Biochemist: The target is a guanylate cyclase from Polaromonas: MALQEHQQELDQQLAQFHRAFECGGLHGALHYLNARTSFRYTAIYRLDGQMMRNIFLYDRQGENPTSLSEVPLGDSFCQFVLRDNGFNTANSANDVRLLGNPYQGVLNSYYGLPLSRKAGTIYGTFCHFDVLPMEIPDSEIALLEAVSPMLMDQLD

The starting nanobody, numbered sequentially, is: QVQLQESGGGLVQAGDSLRLSCTTSGSIHDFKGMGWFRQAPGEEREFGASINSGGSTNYADSVKGRFTISRDNAKNTVYLQMNSLKAEDTAVYYCAAVGPPRRGTPGDYSYWGQGTQVTVSS

The two are predicted to dock like this:
Amino acid sequence: MALQEHQQELDQQLAQFHRAFECGGLHGALHYLNARTSFRYTAIYRLDGQMMRNIFLYDRQGENPTSLSEVPLGDSFCQFVLRDNGFNTANSANDVRLLGNPYQGVLNSYYGLPLSRKAGTIYGTFCHFDVLPMEIPDSEIALLEAVSPMLMDQLD
Amino acid sequence: QVQLQESGGGLVQAGDSLRLSCTTSGSIHDFKGMGWFRQAPGEEREFGASINSGGSTNYADSVKGRFTISRDNAKNTVYLQMNSLKAEDTAVYYCAAVGPPRRGTPGDYSYWGQGTQVTVSS
């Protein structure tokens, strides 16, 4: 019963994601995914050498700051996403794993997953993040894992 | 095995200064970051200050302008200079470091000191 309800919710969410993607492309898709959460930002970054380059940014406040356009891999939380096949912090200020990272206490919440090309090589990351602490529900993580291959179909 | 040893804690008056030291048995160059967390009774441990391998520093808002982190690579020591201490700074202060994985363990490893008590009386 509970598993069937969760599967029905996921199927509906996937249908809604597909419609958002058809109507608005990647921006529509990121808007849909962001709107399901309280995170200010939803983004896709491409790995270019030792730099993470922003490919898409949805900022629910509409400011779209250019300071998020690129960041060295070693300064970003993306390094942990790529190393550990995902990264999740609900409050970076309390997270010892981030000691010495320039964004500790600046980006207080972050969830990211790796994006891989069909050949298996790393493309980059998908992430939700905010300056405020917050958690991401397991059901939302399940949705993000399910849609990540569809995002890759449109990214190269 | 890498060990972190704090010193310099104690009882001081509000407005006083205190300097904490954290000495590591390993080379300080081996850590991606070192710094200080603190925990008051009944509260979650919180970040205070850090210094990374490149020398860049970061501070929690609650201590900015009053606390300064520094390091002495030759002594394998990180310092926390705490000025204008307030009663709300009363906590156990933990030195921490993040460095290369231990043998047989994937990913970075977190190293912790035992903690040193700082008590600020009014």

Structural biologist: All structures and binding outcomes here are computed, with no experiment behind them.

Biochemist: What comes of the binder mutations S to R at position 50, T to S at 105 and P to L at 106?

Structural biologist: Predicted binding is greatly reduced. CDR2's S50 originally rests against target L99, while CDR3's 105 and 106 have no stable partners. The mutant cannot be placed reliably, so contacts don't explain the loss.

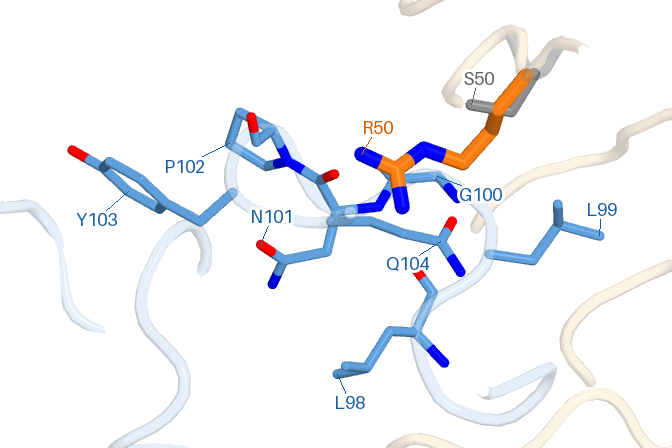
S to R at 50 near target L99 and Q104, with old side chains gray, new ones orange and target residues blue. In every panel, a dashed line is a polar contact in that particular model; only those that persist from model to model count as bonds in the text.

Biochemist: And G to N at 33, S to T at 50 and S to G at 110?

Structural biologist: A large predicted loss, with no dependable pose. CDR1's G33 skims target L99 and G100, perhaps leaving little room, and glycine at CDR3's 110 removes a side chain touching target V96.

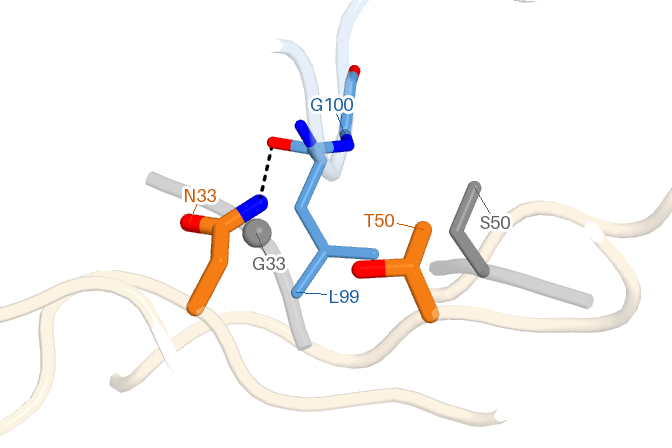
S to T at 50 and G to N at 33, with target L99 and G100.

Biochemist: G to Y at 35, S to V at 50 and D to Y at 108?

Structural biologist: The predicted effect is strongly negative, and placement is uncertain. Tyrosine cannot keep CDR3 D108's salt bridge to target R83, and at CDR1's 35 it may crowd target L99.

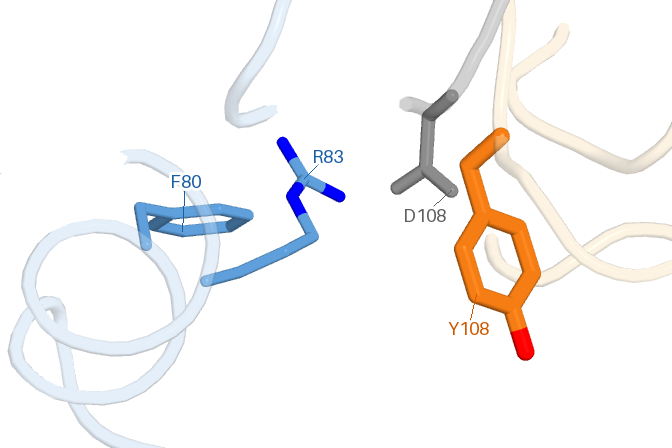
D to Y at 108, with target F80 and R83.

Biochemist: S to T at 50, V to K at 98 and S to R at 110?

Structural biologist: That is expected to reduce affinity sharply. CDR3's V98 nestles against target V96 and L99, a greasy patch that probably disfavors charge, though no trustworthy pose confirms this.

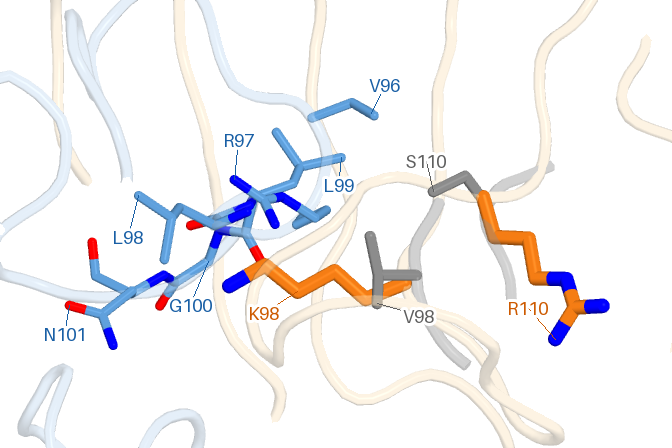
V to K at 98 and S to R at 110, near target V96 and L99.

Biochemist: M to L at 34, G to Y at 35 and N to Y at 58?

Structural biologist: These are predicted to impair binding severely, leaving the pose unresolved. Both CDR1 positions lightly brush target L99, and CDR2 gives up the asparagine that hydrogen-bonds to target Q104's backbone.

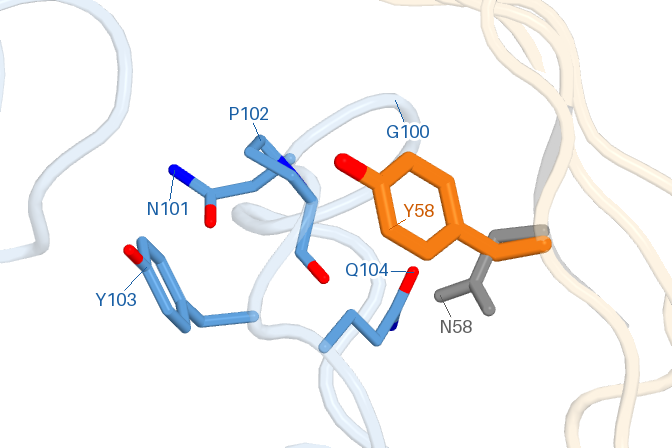
N to Y at 58, near target Q104.

Biochemist: A to G at 97, V to E at 98 and S to N at 110?

Structural biologist: Another large predicted loss, without a settled pose. Glycine may loosen CDR3's base, and glutamate puts charge where valine met target V96 and L99.

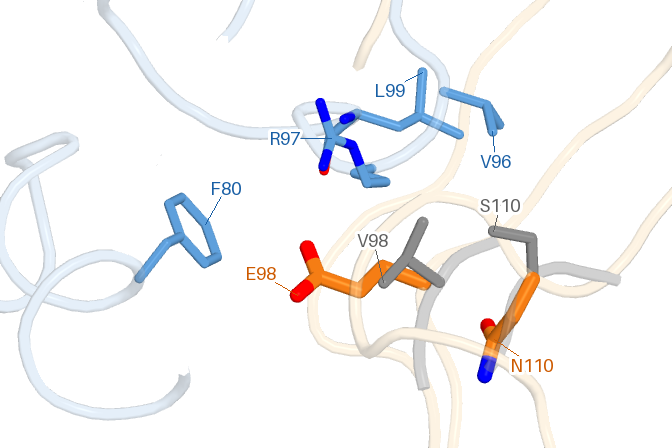
V to E at 98 and S to N at 110, near target V96 and L99.

Biochemist: N to L at 58, T to S at 105 and S to V at 110?

Structural biologist: Predicted binding is improved, making this the current lead. L58 trades the hydrogen bond for packing against target Q104, and S105 remains without a partner. V110 keeps the contact with target V96, plausibly a better hydrophobic match than serine, though no mutation is isolated.

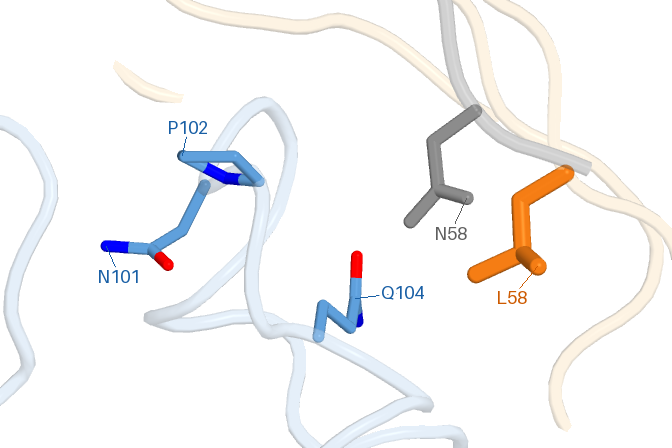
N to L at 58, near target Q104.

Biochemist: From that lead, K to R at 32, V to R at 98 and V to G at 110?

Structural biologist: Predicted binding is much reduced, with no reliable placement. CDR1's K32 only grazes the target, but the lead's two valines cover target V96, R97 and L99. Losing both probably strips away hydrophobic contact.

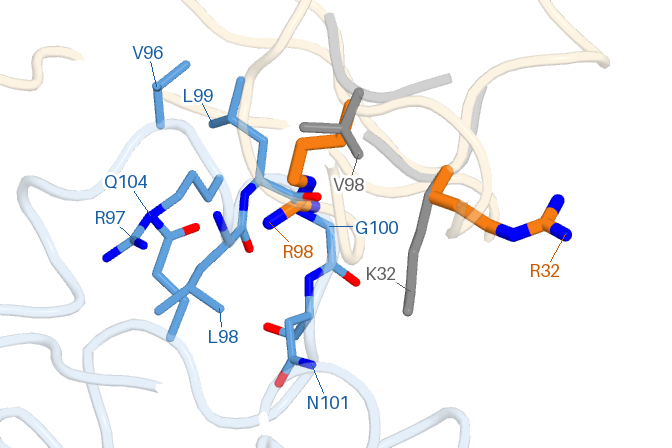
K to R at 32 and V to R at 98, near target R97 and L99.

Biochemist: H to L at 29, K to G at 32 and D to S at 108?

Structural biologist: The predicted effect is strongly negative. In the lead, CDR1's H29 has no lasting contact, K32 has faint ones, and D108 just brushes target F80 and R83. Those contacts don't explain why the pose becomes uncertain.

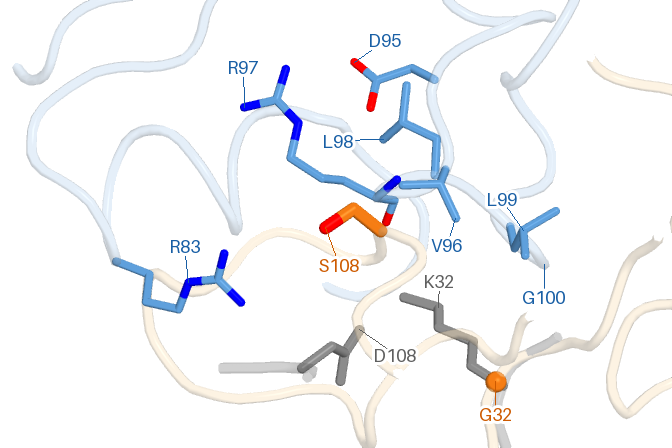
K to G at 32 and D to S at 108, near target R83 and G100.

Biochemist: N to Y at 52, V to Y at 98 and D to N at 108?

Structural biologist: They are expected to reduce affinity greatly. CDR2's N52 lies against target G100, and V98 against target R97 and L99. Rings may be too bulky there, but no credible pose emerges.

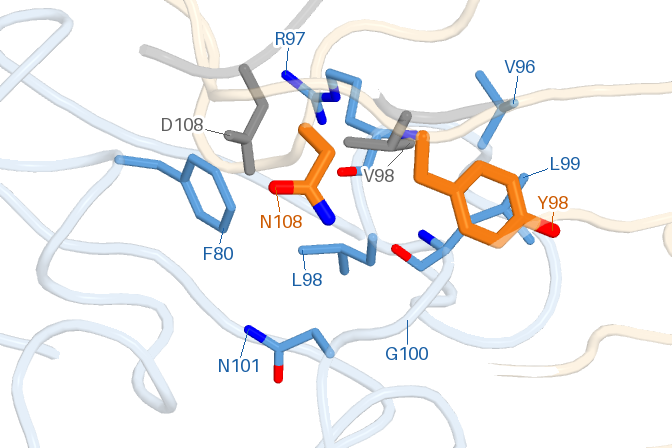
D to N at 108 and V to Y at 98, near target F80 and L99.

Biochemist: G to H at 35, N to H at 52 and V to M at 110?

Structural biologist: A steep predicted loss, and no firm pose. All three enlarge residues facing target V96, L99 or G100, suggesting crowding.

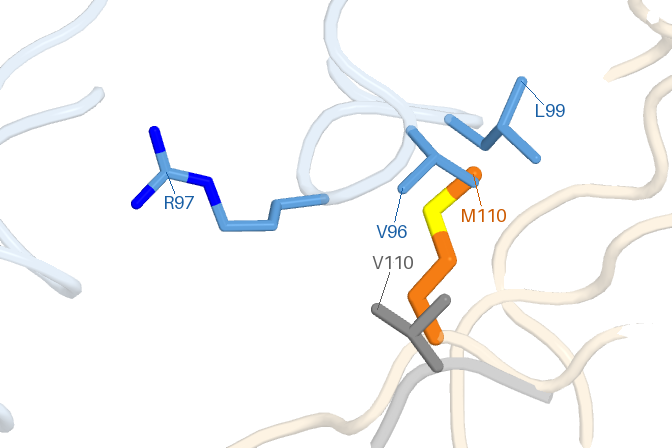
V to M at 110, near target V96.

Biochemist: K to Y at 32, A to L at 96 and V to W at 110?

Structural biologist: These are predicted to impair binding heavily, leaving placement doubtful. CDR3's A96 skims target V96 and L99, and V110 already meets that same valine, so extra bulk may not fit.

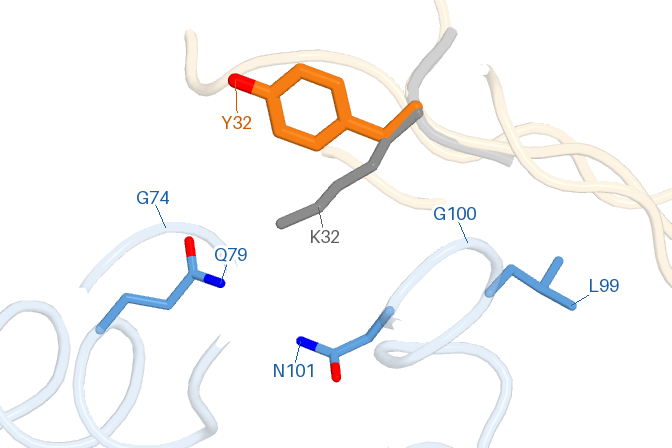
K to Y at 32, near target G74 and G100.

Biochemist: K to Q at 32, G to N at 33 and P to E at 106?

Structural biologist: Predicted binding is sharply reduced. The lead's CDR1 pair touches target L99 and G100 only lightly, and P106 has no regular partner. With the mutant's pose unclear, contacts offer little explanation.

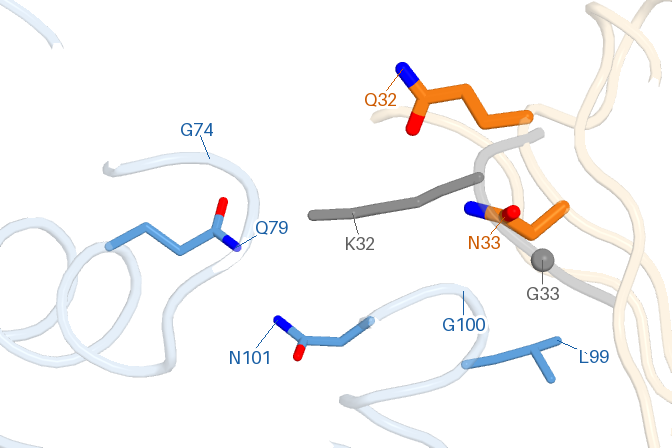
K to Q at 32 and G to N at 33, near target L99 and G100.

Biochemist: S to R at 50, P to L at 106 and Y to L at 109?

Structural biologist: A large predicted gain, and this becomes the current lead. Where serine made glancing contact, R50 lies along target L99 and hydrogen-bonds to Q104. L106 settles against target L73, Q79, L82 and R83, which offer leucine nonpolar surface, while L109 just reaches target R83. The backbones of binder G107 and D108 gain hydrogen bonds to target R83 and Q79, respectively, although framework F47 and CDR2's N52 lose contacts.

R50 and L106 also appeared in the first mutant, so their value apparently depends on the differences at binder positions 58, 109 or 110.

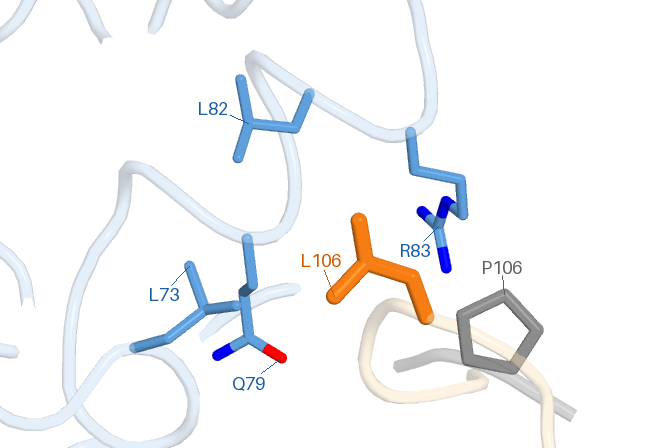
P to L at 106, with target L73, Q79, L82 and R83.

Biochemist: On that lead, G to R at 35, G to A at 107 and L to P at 109?

Structural biologist: The predicted effect is strongly negative, with no dependable pose. Alanine and proline restrict the backbone and may distort the loop bonding to target R83. Arginine also adds bulk near target L99.

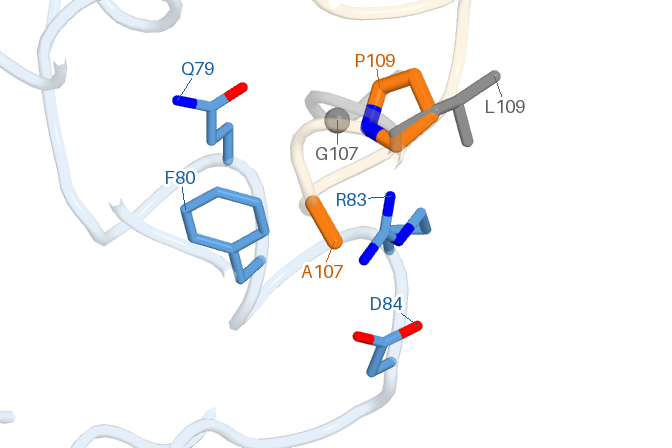
G to A at 107 and L to P at 109, near target R83.

Biochemist: G to F at 35, V to Y at 98 and D to E at 108?

Structural biologist: Predicted binding is greatly reduced, and placement is unresolved. D108 hydrogen-bonds to target Q79 and R83 and leans on F80, an arrangement longer glutamate might upset. Both rings could also crowd target L99.

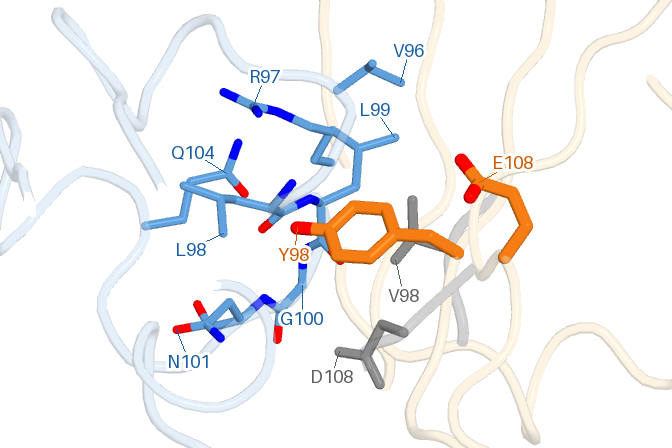
V to Y at 98 and D to E at 108, with target R97 and L99.

Biochemist: S to G at 53, L to N at 58 and G to S at 99?

Structural biologist: This is expected to enhance affinity and becomes the current lead. Positions 53 in CDR2 and 99 in CDR3 have no stable contacts before or after. Restoring N58 gives up leucine's packing against target A93 and Q104, and V98 loses target R97. However, R50 gains a hydrogen bond to target A93's backbone and packs against Q104, so the benefit may be indirect.

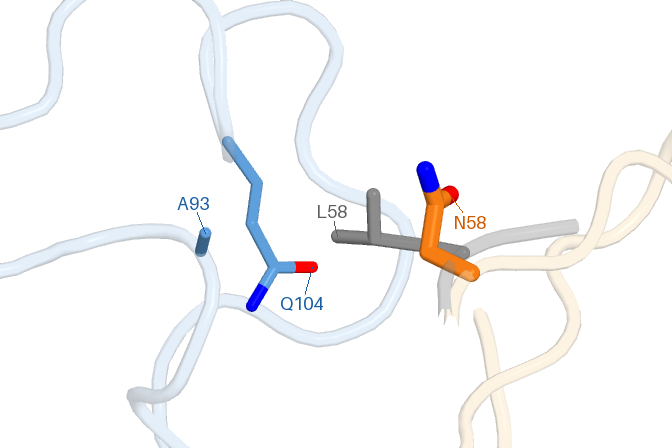
L to N at 58, with target A93 and Q104.

Biochemist: G to N at 33, R to W at 50 and V to F at 110?

Structural biologist: A large predicted loss, with no reliable pose. Tryptophan is unlikely to reproduce arginine's hydrogen bonds to target A93 and Q104, and phenylalanine may crowd target V96 and R97.

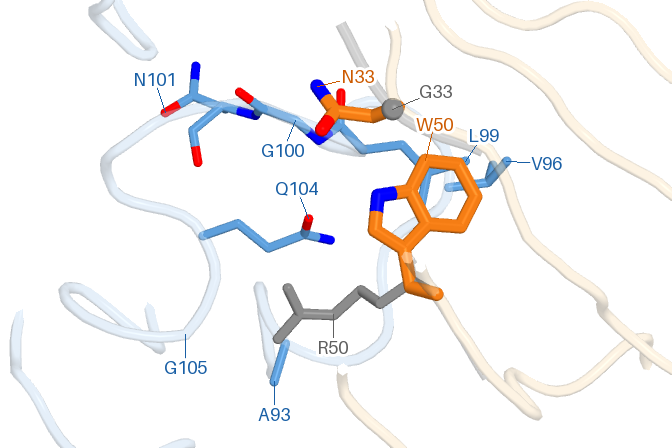
R to W at 50 and G to N at 33, near target A93, L99 and Q104.

Biochemist: Which design is best overall?

Structural biologist: The lead carrying R50, G53, S99, S105, L106, L109 and V110. Its predicted binding is greatly improved over the start, with a confidently modelled interface: QVQLQESGGGLVQAGDSLRLSCTTSGSIHDFKGMGWFRQAPGEEREFGARINGGGSTNYADSVKGRFTISRDNAKNTVYLQMNSLKAEDTAVYYCAAVSPPRRGSLGDLVYWGQGTQVTVSS

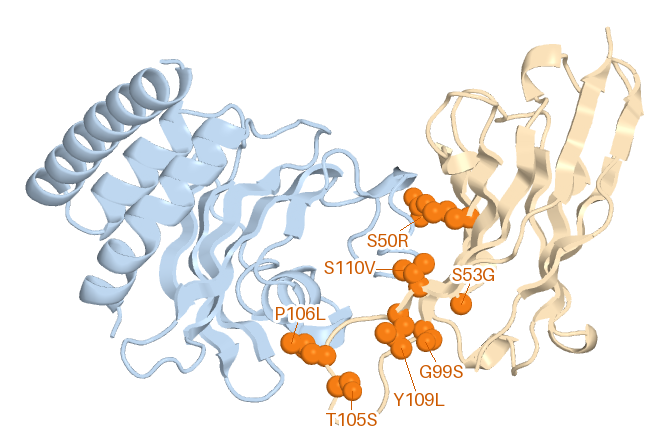
The final complex, with the target pale blue, the binder pale orange and side chains differing from the start as orange spheres.

Biochemist: What does this target want from a binder?

Structural biologist: The predictions favor hydrophobic cover for target V96 and L99, from valines at 98 and 110 and framework F37 and W112, with F47 against target N94. They favor a long hydrogen-bond donor, arginine, at 50, reaching target A93 and Q104, and lysine at 32, bonding to target G74's backbone. In CDR3, they favor leucine at 106 against target L73 and L82, followed by glycine and aspartate, whose backbones bond to target R83, with D108 also holding Q79.

They disfavor mutants that enlarge binder G33 or G35, put charge or rings at 98, add bulk at 110 or replace D108. Those mutations always came with others, so each warning is an inference.